Editing a minibinder against Pseudomonas pilin

The binder covers a long groove between strands of the major type 1 subunit fimbrin (pilin) from Pseudomonas. The 80-residue minibinder lays a strand of its own along this groove, and its first helix rests on the neighbouring surface.

Target sequence: MKKLLAIVLLASSSSAVFAAPDAQINITGKVIEGTCTIDGTGTGTKQIDVPLNSVMASAFTAPGAIDNGRKSFDIKLTNCPDATTTLKWDASANVDGATGTLKNTASGTNAQVQLFKSDGTTPVNLASDPGVSFTGTSQTFTYVAKYYAKTTPVTGGALSTYSYIYLTYQ

Starting binder sequence: QKKKKKKRKIAFIYFYPPDSDSIAQMIKNFDQILADFAKLLYDLIDDPEEAEKQLEEFQESFEEFRKAGGKAFYLLRKSQ

The two are predicted to dock like this:
């Protein structure tokens, strides 16, 4: 926090000069009040927990996502400002760039997690998520998390991974 | 003219099966997760007081999860 403030202060020394009588500089903007409240599946916290169902390693018979152990989850947005709100998944943390899936952060299984849109079949490619936008004071987005085998066999073990979403307003 | 974006909100999403080893490793990784989230907040949020507020909210949420032992806290929140 403190070092960011010092860096910002050193950069501002430019001046602007306006000379032409036919030139007009229009400055427009929007002051946005507040941000959405983000409730995962019920608590109003900024942390959303998605407890997958357990699966046997034998359920992974080929590379790809499996339906066994999948979990549907919501991201509920309320109290959103009068703006266009964009929800975007982070493209870097734990993201496997080749598959667009989430790598395991635990020492355990070589399984990964793949995210899908609410239909349960359209992948969210985390390496290149363009985001989704809406207007209004509330919106719910539904996703499906599935186990994913990048390679087989899949070994059993602990799995823990995470991602971020960003909300921006325009 | 393009309007500058001045506010962001960031949410953290965990994915884990509800077995004790997976939960224990998630809790064990918290200090690193917290450090990474703090860096993200200070990099993306212009107002350092707002960044600190969001970081404190995240820490409080995770502490509630940790005190409940993961499994018990999570089971109580099951129908979210």

All structures and effects on binding here are inferred from computer predictions, not measured. Each round edits the binder and compares it with the reference, the best design so far. Edits carry forward only when a variant becomes the reference.

1. Do F12->Y and F15->Q enhance predicted affinity, given that binder F12 lies against target Y162 and Y164, and binder F15 sits among target V50, F73, L102, V113 and L115? No, it is greatly diminished, and the binder cannot be placed reliably. A polar amide in the oily pocket at position 15 is the likely cause, though the edits are not tested separately.

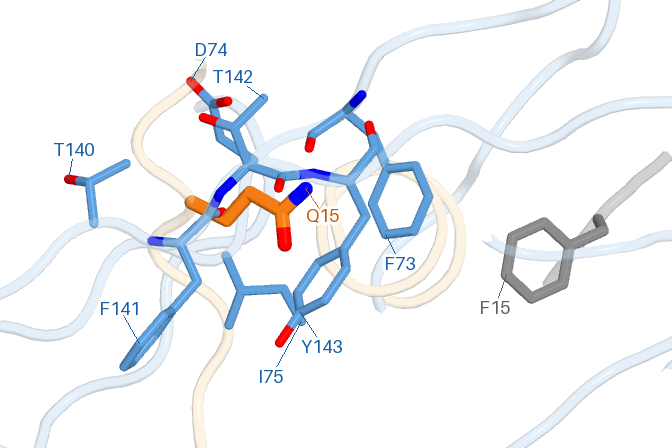
F15->Q is overlaid on the earlier pose near target F73, I75 and F141, with the old side chain gray, the new one orange and target residues blue. Dashes in these pictures mark polar contacts in a single prediction; the text counts only contacts that most of the models share.

2. How do F12->M, at the ring beside target Y162 and Y164, and Y42->W, at a helix position with no lasting target contact, change predicted binding? They erode it severely, leaving no dependable pose. Methionine may suit the two tyrosines poorly, or the bulky tryptophan may disturb the binder's own fold.

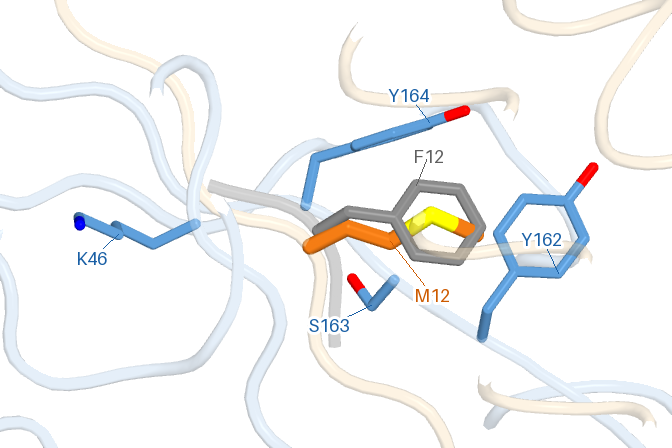
F12->M is shown with target K46, Y162, S163 and Y164.

3. With F12->K replacing that same ring, and Q54->L changing a second-helix residue that has no steady hold on the target, does the binder retain less predicted affinity? Yes, far less, and its placement is uncertain. Lysine would bring a positive charge near target K46, which may be unfavourable, but Q54->L could share the blame.

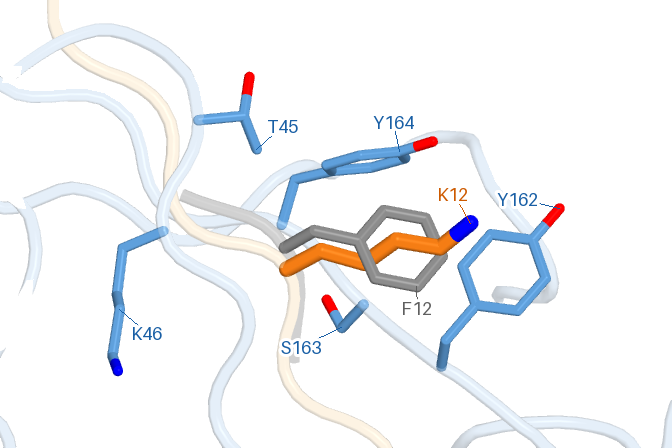
F12->K is shown with target T45, K46, Y162 and Y164.

4. Binder Y14 rests on target Q47 and pairs its backbone with target I48 and V50, while binder E57 grazes target K46. How does a variant with Y14->D and E57->K stack up against the reference? It falls far behind in predicted binding, with no trustworthy pose. Repulsion is plausible for either edit, since the aspartate would lie near target D49 and the lysine near target K46.

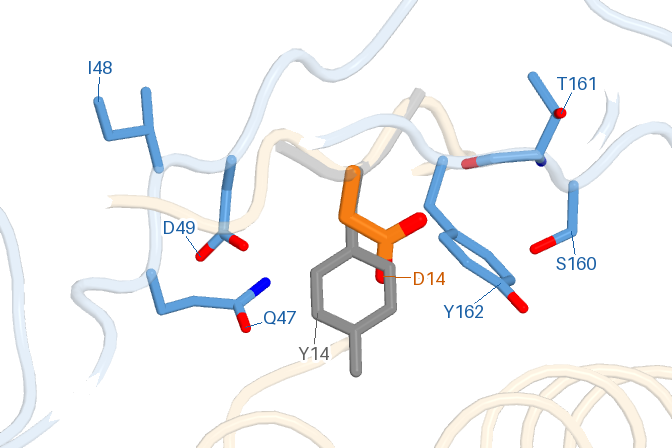
Y14->D is shown with target Q47, D49, S160 and Y162.

5. Is predicted affinity enhanced by Y14->S, which removes the ring lying on target Q47, together with Y74->E, at a third-helix site without regular target contact? No, it is sharply diminished. No clear pose emerges, so contacts cannot show which lost tyrosine matters.

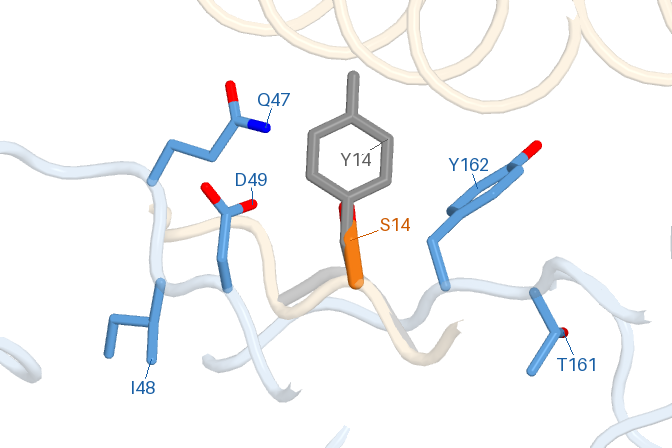
Y14->S is shown with target Q47, I48, D49 and Y162.

6. What do Q1->M and Y74->E do to predicted binding, when neither original residue consistently touches the target? They erode it heavily, and the binder again has no settled position. Interface contacts do not explain this. Y74->E is common to this round and the previous one, which suggests that binder Y74 may support the fold.

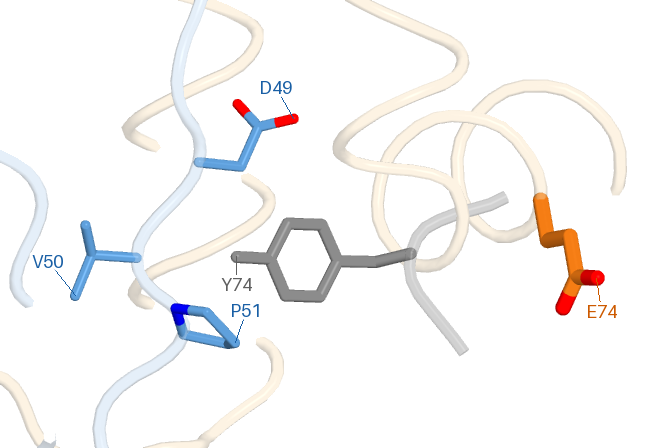
Y74->E is overlaid on the earlier pose with target D49, V50 and P51.

7. Binder A11 touches target I38 and I165, and binder F65 only brushes target Q47 and D49. Does a variant with A11->I and F65->Y retain less predicted affinity? No, it holds far more and becomes the reference, carrying both edits forward. Binder I11 keeps alanine's contacts and its backbone hydrogen bond to target I165, and also reaches target I48. Binder Y65 settles against target Q47 and D49, hydrogen bonding to the latter. Fuller packing of a hydrophobic hollow and the added hydroxyl may both contribute.

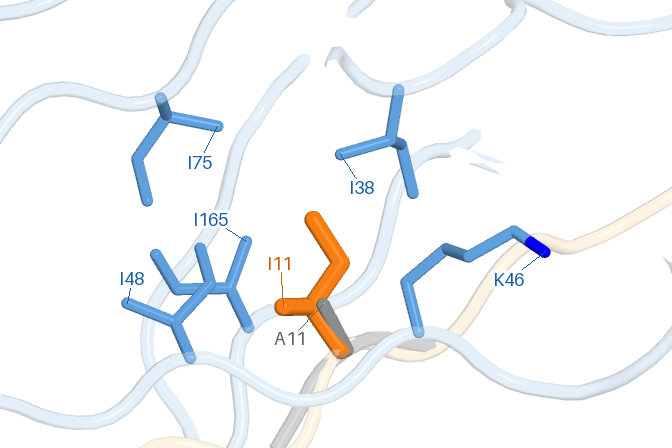
A11->I is shown with target I38, I48, I75 and I165.

8. Binder F15 fills the pocket that includes target V50, F73, W89 and L115, and binder S22 hydrogen bonds to the backbone of target L159. Where do F15->L and S22->M leave the design against the reference? Far behind in predicted binding, without a reliable pose. Leucine is hydrophobic but may be too small for this pocket, and methionine cannot replace serine's hydroxyl. Either loss could be responsible.

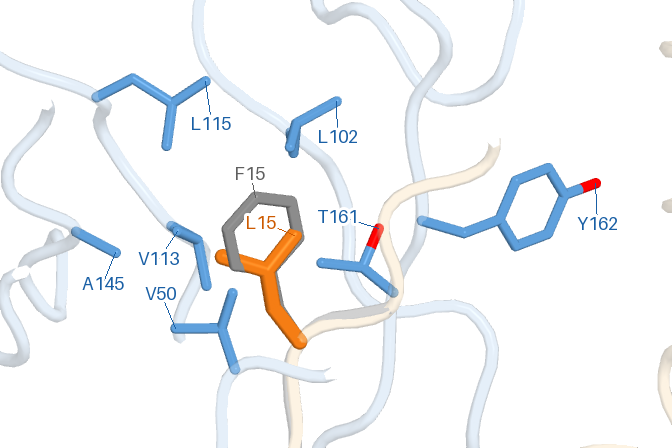
F15->L is shown with target V50, L102, V113, L115 and A145.

9. Binder Y14 now touches and hydrogen bonds to target S160, while binder D36 lies against target A93, Y162 and Y164 and hydrogen bonds to Y162. Do Y14->I and D36->K enhance predicted affinity? No, it is much diminished. Binder I14 preserves the backbone pairing and meets target D49 and Y162, but binder K36 scarcely reaches the two tyrosines. Since the strand stays paired, losing the aspartate's contacts seems the likelier cause.

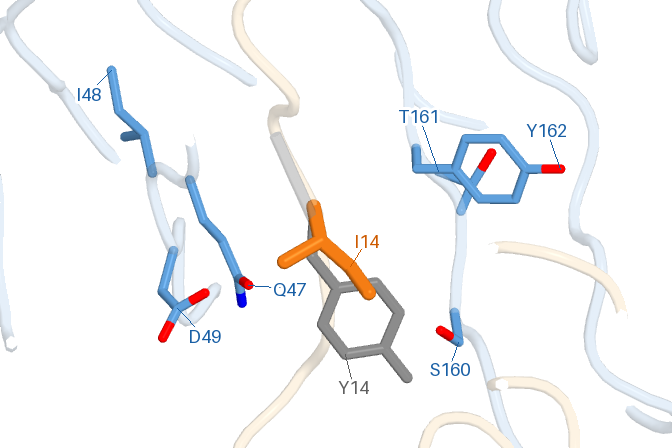
Y14->I is shown with target Q47, D49, S160 and Y162.

10. Binder Y16 lies on target D49 and P51, and binder Y65 touches target Q47 and hydrogen bonds to target D49. How does removing their hydroxyls, through Y16->F and Y65->F, change predicted binding? It leaves binding about as it is, and the reference stays. Binder F16 keeps its packing and backbone bonds, while F65 still touches target D49 without the hydrogen bond. Neither hydroxyl appears essential, which points indirectly to A11->I as the larger contributor in round 7.

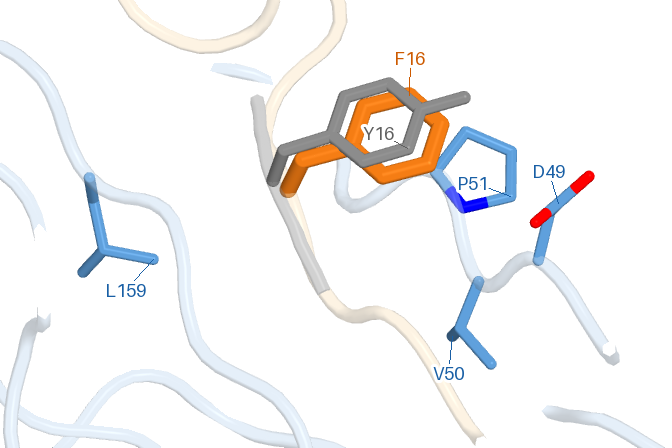
Y16->F is shown with target D49, V50, P51 and L159.

11. Binder K9 leans on target I38 and pairs its backbone with target L167, and binder L44 meets target Y166. Do K9->V and L44->M leave less predicted affinity? Yes, much less, and no convincing pose remains. Valine may lack the reach of lysine's long carbon chain, or flexible methionine may pack less well than leucine.

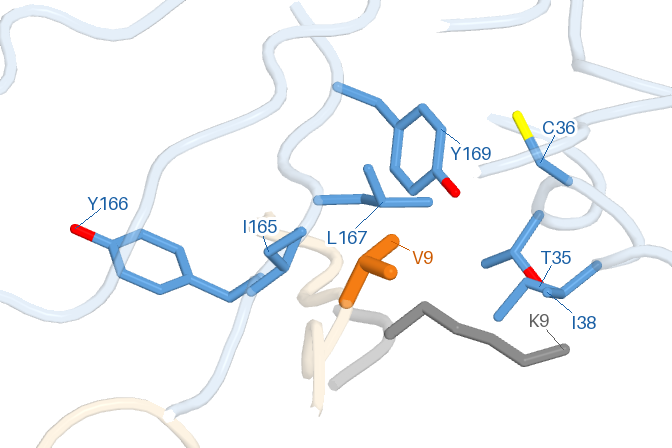
K9->V is overlaid on the earlier pose with target T35, I38, L167 and Y169.

12. Binder I13 nestles among target I48, F73, W89 and I165, and binder Y16 covers target D49 and P51. How does a variant with I13->Q and Y16->E compare with the reference? It is far behind in predicted binding and cannot be positioned with confidence. Both edits look costly: one puts a polar group in the oily groove, and the other sets a negative charge beside target D49.

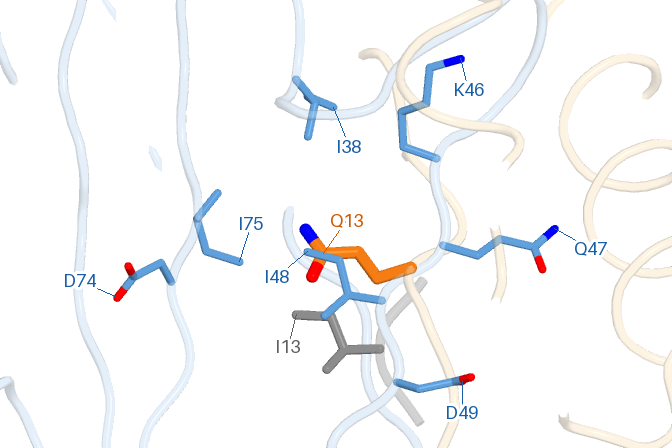
I13->Q is overlaid on the earlier pose with target I38, I48 and I75.

13. Binder F12 touches target Q47, Y162 and Y164 and makes backbone bonds to target K46 and I48, while binder P17 rests on target L159. Do F12->P and P17->L enhance predicted affinity? Yes, it is enhanced, and both edits enter the new reference. Binder P12 still touches target Q47 and Y164 and bonds to I48, but loses the Y162 contact and the K46 bond. Binder L17 keeps the packing on target L159 and adds a backbone hydrogen bond to it. Proline has no backbone NH, so these edits remove a donor at position 12 and supply one at 17. Extending the strand pairing may outweigh the loss, though neither edit is tested alone.

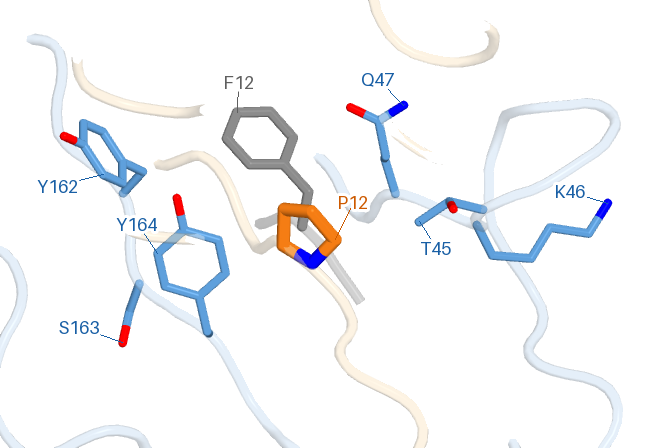
F12->P is shown with target K46, Q47, Y162 and Y164.

14. Binder I33 lies against target Y162, with its backbone bonded to target Y164, and binder A68 has no persistent target contact. How do I33->R and A68->K alter predicted binding? They erode it greatly. Binder R33 stays on target Y162 and adds hydrogen bonds to target T105 and S160, yet binder F15 loses touch with target W89, and binder D36 with target A93. The new bonds may come at the price of poorer seating, or A68->K may unsettle the binder itself.

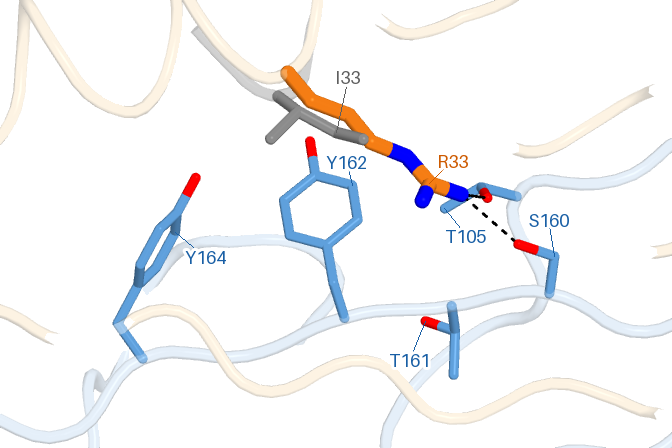
I33->R is shown with target T105, S160, Y162 and Y164.

15. Binder Y14 now hydrogen bonds to target Q47 and, like binder I33, touches target Y162. Does a variant with Y14->S and I33->R retain less predicted affinity? No, it retains about the same, and the reference is unchanged. Binder S14 keeps the backbone bonds to target I48 and V50, and R33 still lies on target Y162. The ring at position 14 seems dispensable here, adding to the suspicion of Y74->E in round 5. Arginine at 33 is also tolerated in this combination.

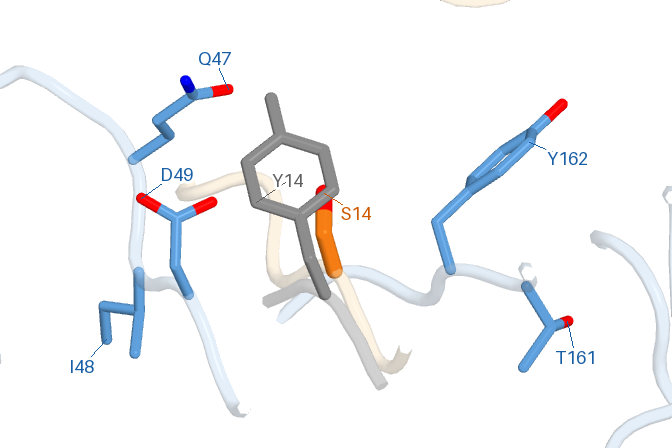
Y14->S is shown with target Q47, I48, D49 and Y162.

16. Binder Q25 touches target A106 and hydrogen bonds to the backbone of target S107, while binder I33 sits on target Y162. How does a variant with Q25->N and I33->R stack up? It is behind the reference in predicted binding. Binder N25 touches target A106 and S160 and bonds to target T105 instead, while R33 stays on target Y162. The shorter amide may fit this loop less well, though the arginine could also contribute.

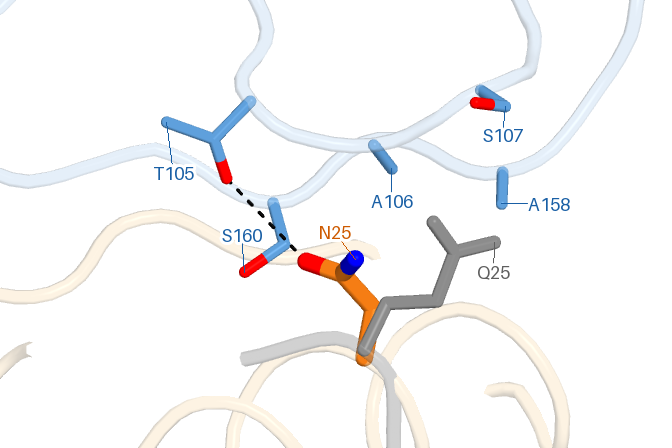
Q25->N is shown with target T105, A106, S107 and S160.

The best design overall comes from round 13. It carries A11->I, F12->P, P17->L and F65->Y, and is predicted to bind far better than the start, with a confidently modelled interface.

Final binder sequence: QKKKKKKRKIIPIYFYLPDSDSIAQMIKNFDQILADFAKLLYDLIDDPEEAEKQLEEFQESFEEYRKAGGKAFYLLRKSQ

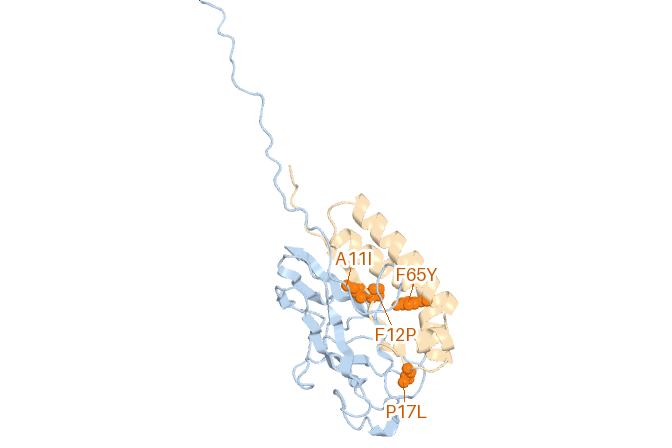
The final complex is shown with the target pale blue, the binder pale orange and the side chains that differ from the start as orange spheres.

What does this target want from a binder? The predictions favor a strand whose backbone pairs with both sides of the groove, target I48 to L52 on one side and L159 to L167 on the other. Binder positions 11, 13 and 15 carry the hydrophobic packing, best served here by isoleucine, isoleucine and phenylalanine. Leucine at 17 extends the pairing, and lysine at 9 is worth keeping. The intervening positions allow more variety, accepting proline at 12, serine at 14 and phenylalanine at 16 in particular combinations.

On the binder's first helix, the predictions favor keeping the hydrogen-bonding S22, Q25 and D36, with hydrophobic I33, F37, L40 and L44 over target Y162, Y164 and Y166. They argue against polar side chains at 13 or 15, a smaller one at 15, negative charge near target D49, positive charge near target K46, and glutamate in place of binder Y74. Because every round pairs two edits, these preferences for single positions remain inferences.